The target is an anti-anti-sigma factor from Rhodococcus kyotonensis.

Target sequence: MTTATVVFHDDLVDVSDATRRYGIDVEKYSPAYTVLRLRGEFDMTTLAELTDTLADLAAGDAATDVDLSGVTFLYSGAANALIDAAHDSHGRLRLFAPNRAVEVVFTALGAAQLLSVPTFASAWQSHAA

Starting minibinder sequence: SSERVIDFYEAVLTAAQNGADEETIKEMVSEFKRTVSLSPSERRMLFYLLDLVYQIIYRRRRQ

Computed backbone of the complex, before any changes:
Amino acid sequence: MTTATVVFHDDLVDVSDATRRYGIDVEKYSPAYTVLRLRGEFDMTTLAELTDTLADLAAGDAATDVDLSGVTFLYSGAANALIDAAHDSHGRLRLFAPNRAVEVVFTALGAAQLLSVPTFASAWQSHAA
Amino acid sequence: SSERVIDFYEAVLTAAQNGADEETIKEMVSEFKRTVSLSPSERRMLFYLLDLVYQIIYRRRRQ
Repeated sequence: MTTATVVFHDDLVDVSDATRRYGIDVEKYSPAYTVLRLRGEFDMTTLAELTDTLADLAAGDAATDVDLSGVTFLYSGAANALIDAAHDSHGRLRLFAPNRAVEVVFTALGAAQLLSVPTFASAWQSHAA
Repeated sequence: SSERVIDFYEAVLTAAQNGADEETIKEMVSEFKRTVSLSPSERRMLFYLLDLVYQIIYRRRRQ
């Protein structure tokens, strides 16, 4: 039992939500280019699926843009998985997060520099699924 | 819909970076929870964001 964990441990947590609150979509545009779209809430229960998806993409050769714009929450374990994948891919996996929910987590982890600025990537942002 | 939780998180993070102790942080959290009605997703987000403050700001003193 740690001091800060104890501070938050006594809080009542509402666990009534049984509906799946996240999505992971791999969109292959060519043999050389893939977009990974993440949306919703990523907590510790989503980590295995996220990690498996990232491992598959990291084993491939396609340039991959990871679109985090639809993420409403990202717990630190999921953020670390993304950080690790970006590092292990030698820059082939790029992270885009045009939202505060992801930016604050990456900033807290000292990894905000891994988040690319979404400038003229609007083509894949407006691409219908 | 998460803006108020993110705003509060940033206030807590700033206080911690400015040297607020854990008791002060606990009091800030208690007041926020008393004055703001949070949805289940907001409560989950707040829990993880506050745990992140602990892991990053306070946990390093274990080294």

All structures and binding outcomes described here are computational predictions, and none has been measured.

Step 1 changes binder methionine 45 to lysine and is predicted to bind far worse than the starting design, which remains the incumbent. Met45, in helix 3, lies against target Phe73, whereas the variant cannot be placed reliably on the target. A charged amine is probably a poor substitute for methionine's nonpolar end beside an aromatic ring.

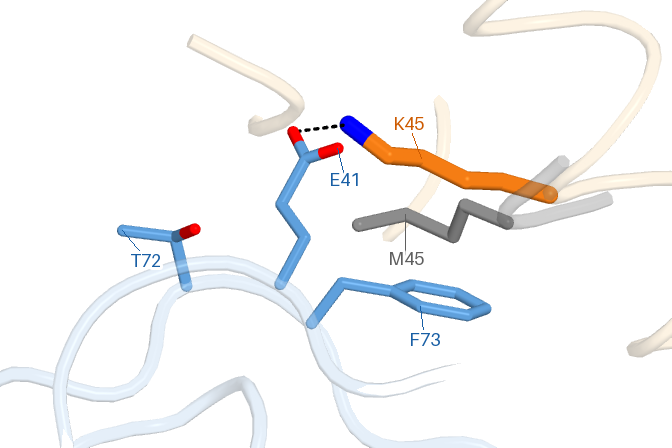
Methionine 45 to lysine near target Glu41, Thr72 and Phe73, with the old side chain gray, the new one orange and target residues blue. The close-ups each come from a single predicted structure, whose polar contacts are dashed; only those that persist from model to model count as bonds in the text.

Step 2 combines tyrosine 9 to glutamate, leucine 50 to isoleucine and isoleucine 56 to glutamate, giving a poorer predicted binder that is discarded. The original residues contact target Val104, Phe8 and Ala108, respectively, and the variant's position is uncertain. Two edits bring negative charge to nonpolar partners, a plausible cost, although their effects cannot be separated.

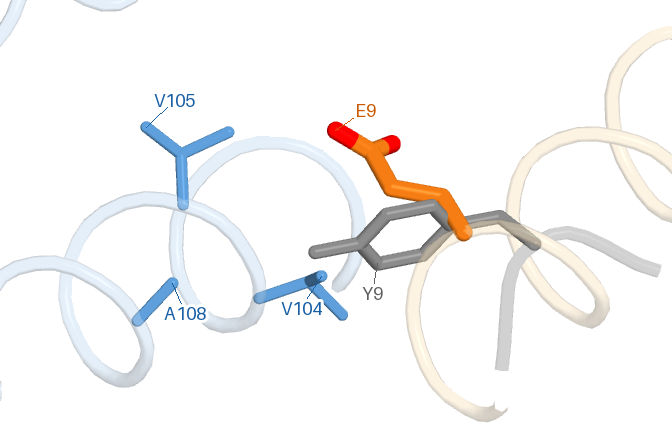
Tyrosine 9 to glutamate, with target Val104, Val105 and Ala108.

In step 3, arginine 43 to tyrosine and methionine 45 to phenylalanine make predicted binding far worse, and the incumbent stands. Binder Arg43 has no stable partner, while Met45 meets target Phe73. No dependable complex emerges. A rigid ring may fit less well than flexible methionine, but either edit could be responsible.

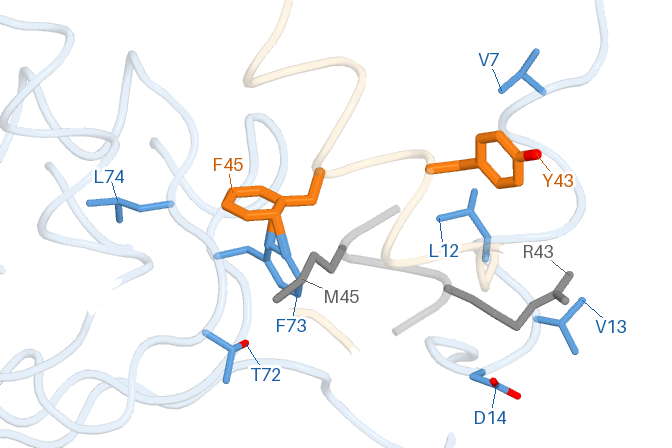
Arginine 43 to tyrosine and methionine 45 to phenylalanine, with target residues including Val7, Asp14 and Phe73.

Step 4 changes tyrosine 9 to tryptophan, arginine 43 to glutamate and leucine 50 to valine. It is predicted to bind worse and is dropped. The binder shifts, with Trp9 retaining the contact to target Val104 and position 43 still unengaged. The shorter Val50 loses leucine's contact with target Phe8, which may contribute.

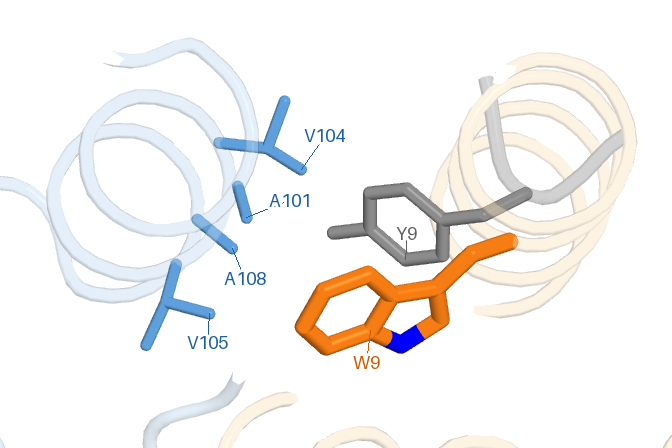
Tyrosine 9 to tryptophan, with target Ala101, Val104, Val105 and Ala108.

Step 5, isoleucine 6 to threonine, yields a far poorer predicted binder and is rejected. Ile6, in helix 1, rests against target Arg100 and Ala101, and the threonine variant has no well-defined placement. Threonine keeps the branched shape but is smaller and polar, suggesting that this site needs nonpolar bulk against the alanine and the arginine's hydrocarbon stem.

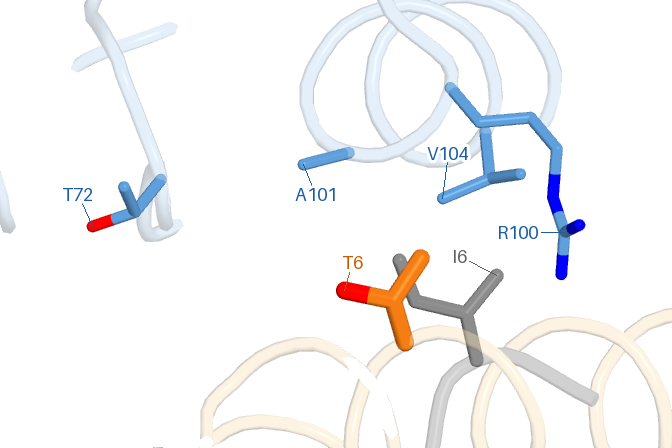
Isoleucine 6 to threonine, with target Thr72, Arg100, Ala101 and Val104.

Step 6 pairs leucine 52 to asparagine with glutamine 55 to arginine and is predicted to bind far worse, leaving the incumbent in place. In helix 3, Leu52 covers target Val105 and Ala108, while Gln55 only grazes target Ser76. The variant's pose is unresolved. An amide would suit leucine's nonpolar partners poorly, though the arginine may also matter.

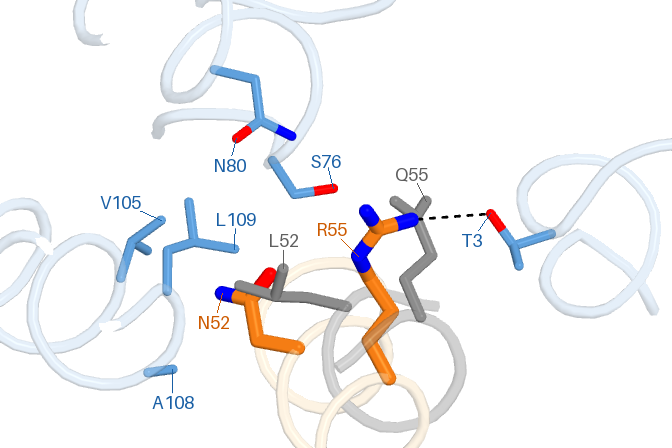
Leucine 52 to asparagine and glutamine 55 to arginine, with target residues including Ser76, Val105 and Ala108.

Step 7 introduces aspartate 7 to tyrosine, arginine 43 to glutamine and aspartate 51 to asparagine. This far poorer predicted binder is set aside. Binder Asp7 joins Glu3 and Glu10 in forming salt bridges with target Arg100, whereas Arg43 is unengaged and Asp51 only brushes target Thr5. The variant cannot be positioned with confidence, and removal of a salt bridge is a plausible but unisolated cause.

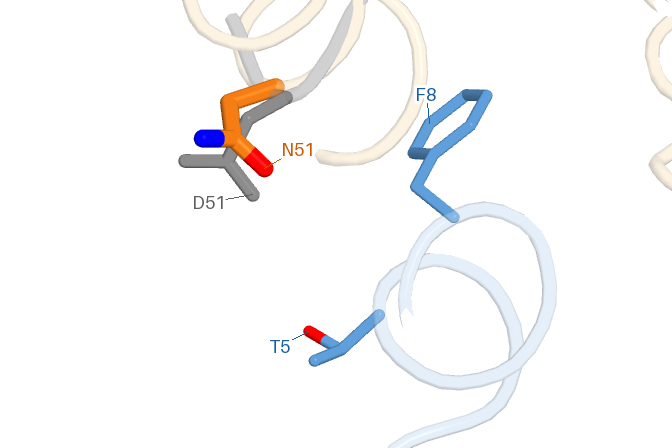
Aspartate 51 to asparagine, overlaid on the earlier pose, with target Thr5 and Phe8.

With lysine 26 to histidine and leucine 52 to glutamine, step 8 is predicted to bind far worse and is not kept. Lys26, in helix 2, contacts target Val7, and Leu52 contacts target Val105 and Ala108. Placement is again unreliable. As in step 6, a polar replacement for Leu52 is suspect, but it comes with another edit.

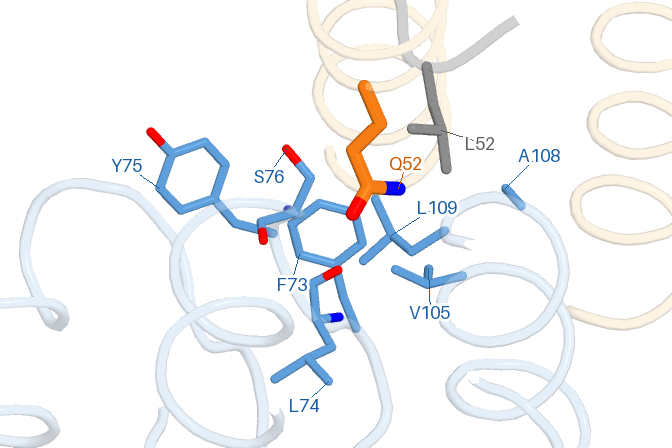
Leucine 52 to glutamine, with target residues including Ser76, Val105, Ala108 and Leu109.

Step 9 changes only leucine 52 to tyrosine. Predicted binding is far worse, and the incumbent holds. Leucine's packing against target Val105 and Ala108 gives way to an undetermined pose. This edit isolates position 52 as sensitive, probably because a large ring with a hydroxyl cannot reproduce leucine's compact, nonpolar fit.

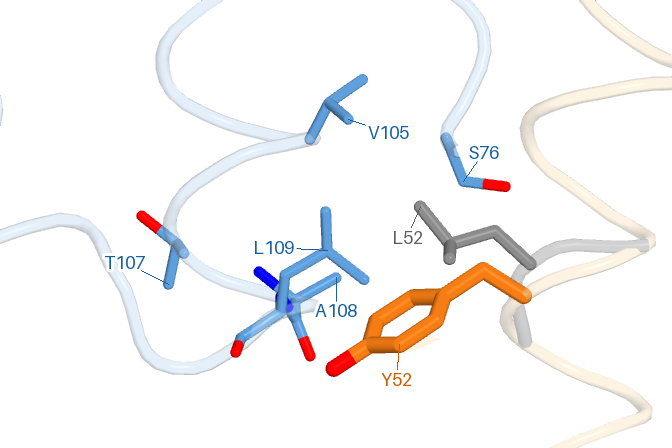
Leucine 52 to tyrosine, overlaid on the earlier pose, with target residues including Val105, Ala108 and Leu109.

Step 10, aspartate 51 to glutamine with leucine 52 to glycine, is a far poorer predicted binder and is discarded. No trustworthy pose is obtained. Asp51 has only marginal contact with target Thr5, so glycine is the likelier cause: it removes the side chain facing target Val105 and Ala108 and tends to destabilize helices.

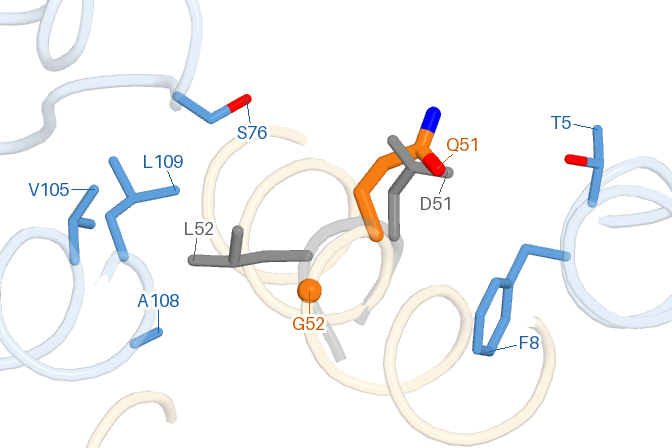
Aspartate 51 to glutamine and leucine 52 to glycine, overlaid on the earlier pose, with target residues including Thr5, Val105 and Ala108.

Step 11 changes leucine 13 to valine, is predicted to bind better and becomes the incumbent. Leu13, in helix 1, has no consistent target contact, but Val13 packs against target Ala108. The binder also shifts, and its Gln55 gains contact with target Leu109. The shorter side chain may let both helices settle more favorably against this nonpolar surface.

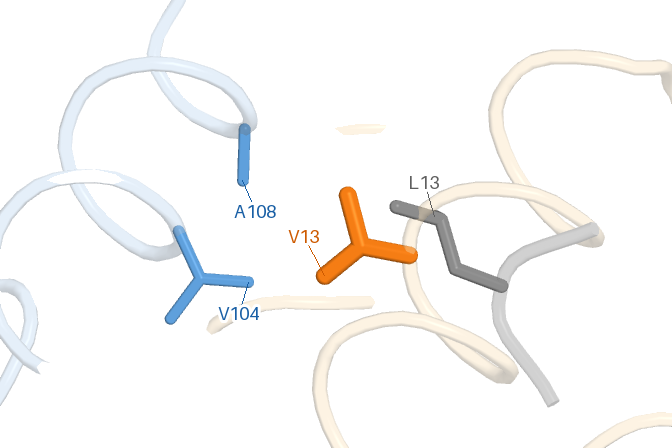
Leucine 13 to valine, with target Val104 and Ala108.

Step 12 combines isoleucine 6 to leucine, tyrosine 54 to arginine and glutamine 55 to glutamate. It is a better predicted binder, and all three edits carry forward. Leu6 preserves the nonpolar contact with target Arg100 and Ala101, while position 54 has no steady partner before or after. Gln55 hydrogen-bonds to target Ser76 and touches Leu109, whereas Glu55 hydrogen-bonds to target Asn80, whose amide suits a carboxylate. Binder Ser41 loses a hydrogen bond to target Glu41, and binder Leu52 loses target Val105. The Asn80 bond may help, but no edit can be credited individually.

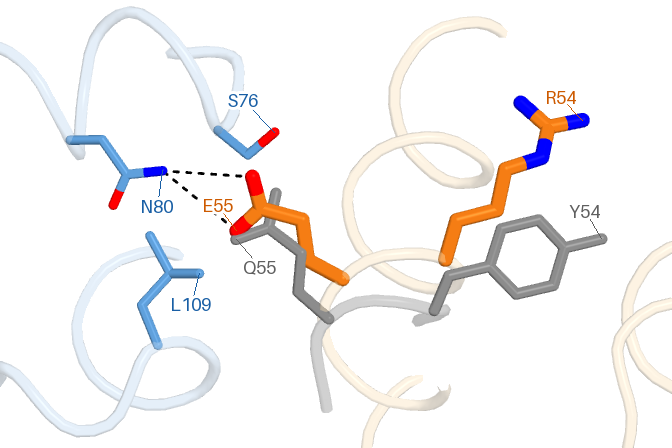
Tyrosine 54 to arginine and glutamine 55 to glutamate, with target Ser76, Asn80 and Leu109.

In step 13, tyrosine 9 to valine, serine 41 to lysine and leucine 52 to valine give a far poorer predicted binder, which is rejected. The binder moves, Val9 scarcely reaches tyrosine's partner, target Val104, and Glu55 loses its bond to target Asn80. Val52 keeps leucine's contacts with target Ser76, Ala108 and Leu109. Binder Lys41 trades serine's faint contact with target Glu41 for Thr72, and binder Arg44 gains target Phe73. These gains apparently fail to offset the lost bond and the two smaller nonpolar side chains.

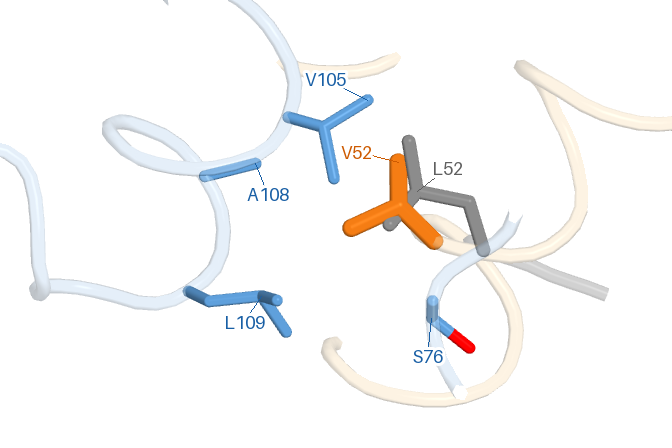
Leucine 52 to valine, with the old binder overlaid on the new pose beside target Ser76, Val105, Ala108 and Leu109.

Step 14 changes glutamine 17 to asparagine and serine 41 to asparagine. It is predicted to bind worse, so the incumbent remains. Binder position 17 loses a glancing contact with target Ala108, while position 41 still only skims target Glu41. These small differences do not clearly explain the result.

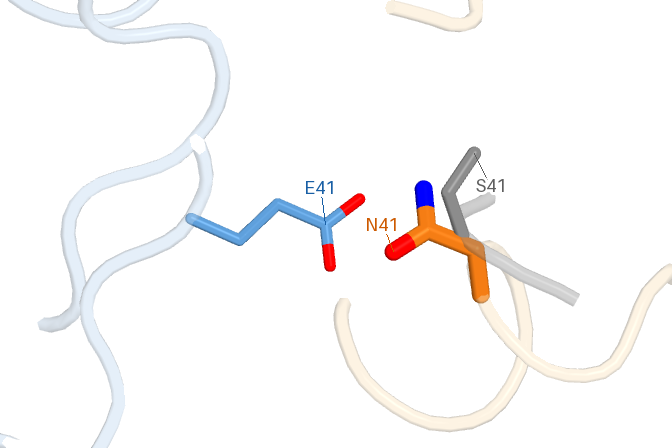
Serine 41 to asparagine, with target Glu41.

Step 15, serine 37 to aspartate with isoleucine 56 to valine, is predicted to bind better and replaces the incumbent. Loop position 37 makes no lasting target contact in either form. Ile56 only grazes target Ala108 in the previous incumbent, whereas Val56 packs against it. This echoes Val13 and suggests that a compact side chain fits here, although the aspartate may contribute.

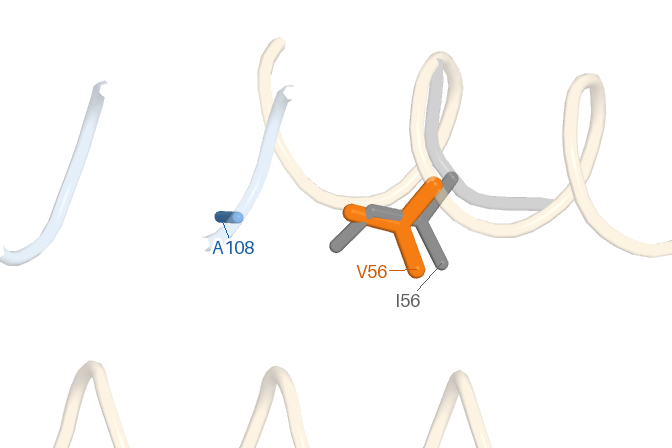
Isoleucine 56 to valine, with the old binder overlaid on the new pose beside target Ala108.

Step 16 applies methionine 45 to lysine to the new incumbent, giving a poorer predicted binder that is not retained. Lys45 keeps methionine's contact with target Phe73 and adds a salt bridge to target Glu41, while binder Leu52 regains target Val105. The added contacts do not explain the decline. As in step 1, placing a charge beside Phe73 may be costly, even with a salt bridge available.

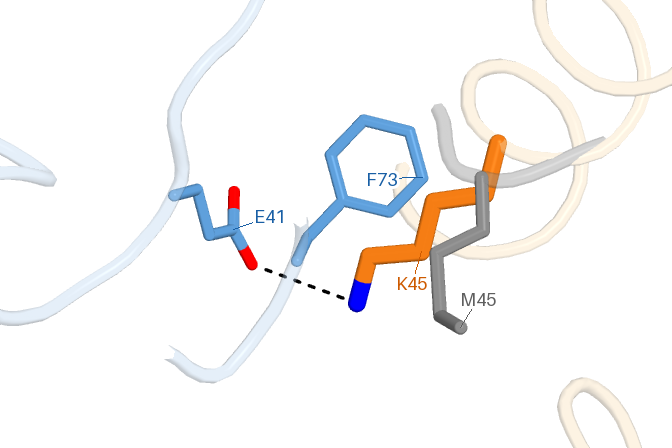
Methionine 45 to lysine, with target Glu41 and Phe73.

Step 17 combines methionine 45 to leucine, leucine 52 to phenylalanine and glutamate 55 to glycine. It is predicted to bind far worse and is dropped. In the incumbent, Met45 meets target Phe73, Leu52 covers target Ser76, Ala108 and Leu109, and Glu55 touches target Leu109 and hydrogen-bonds to Ser76 and Asn80. The variant has no reliable pose. Glycine cannot make those side-chain bonds and phenylalanine may crowd its site, but the effects are inseparable.

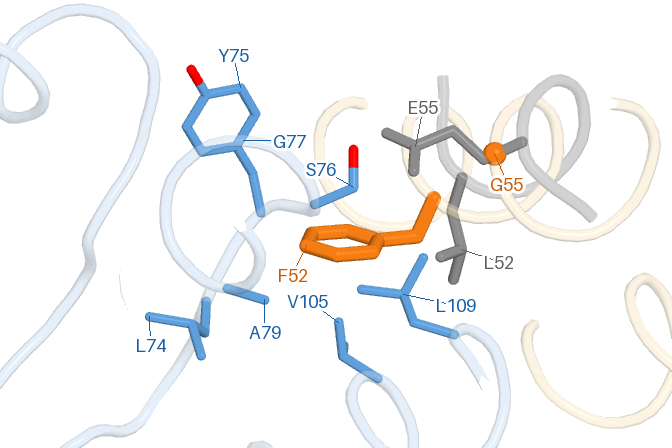
Leucine 52 to phenylalanine and glutamate 55 to glycine, overlaid on the earlier pose, with target residues including Ser76, Val105 and Leu109.

The best design is that of step 15, which carries Leu6, Val13, Asp37, Arg54, Glu55 and Val56. It is predicted to bind far better than the starting design, with a confidently modelled interface.

Final sequence: SSERVLDFYEAVVTAAQNGADEETIKEMVSEFKRTVDLSPSERRMLFYLLDLVREVIYRRRRQ

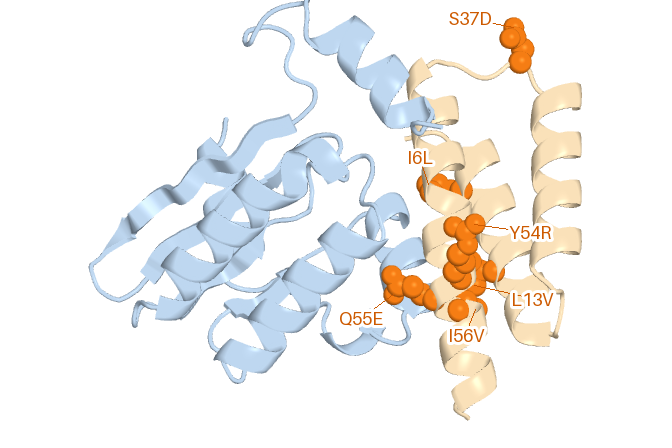
The final complex, with the target pale blue, the binder pale orange and side chains that differ from the start as orange spheres.

The predictions favor an interface carried by binder helices 1 and 3. In helix 1, acidic Glu3, Asp7 and Glu10 pair with target Arg100, nonpolar Leu6 lies against target Arg100 and Ala101, and aromatic Tyr9 covers target Val104. Compact valines at binder positions 13 and 56 meet target Ala108. In helix 3, the favored residues are methionine at 45 against target Phe73, leucine at 52 against target Ser76, Ala108 and Leu109, and glutamate at 55 bonding to target Ser76 and Asn80. Two unedited residues also make contacts: binder Arg44 pairs with target Glu41 despite the nearby positive Arg21, and binder Tyr48 lies against target Asp43, Met44, Phe73 and Tyr75 while hydrogen-bonding to the Met44 backbone.

The clearest substitutions to avoid, each predicted to weaken binding on its own, are threonine at binder position 6, lysine at 45 and tyrosine at 52. Combined edits also caution against any other replacement tried for Met45 or Leu52, and against removing Asp7 or shrinking Tyr9.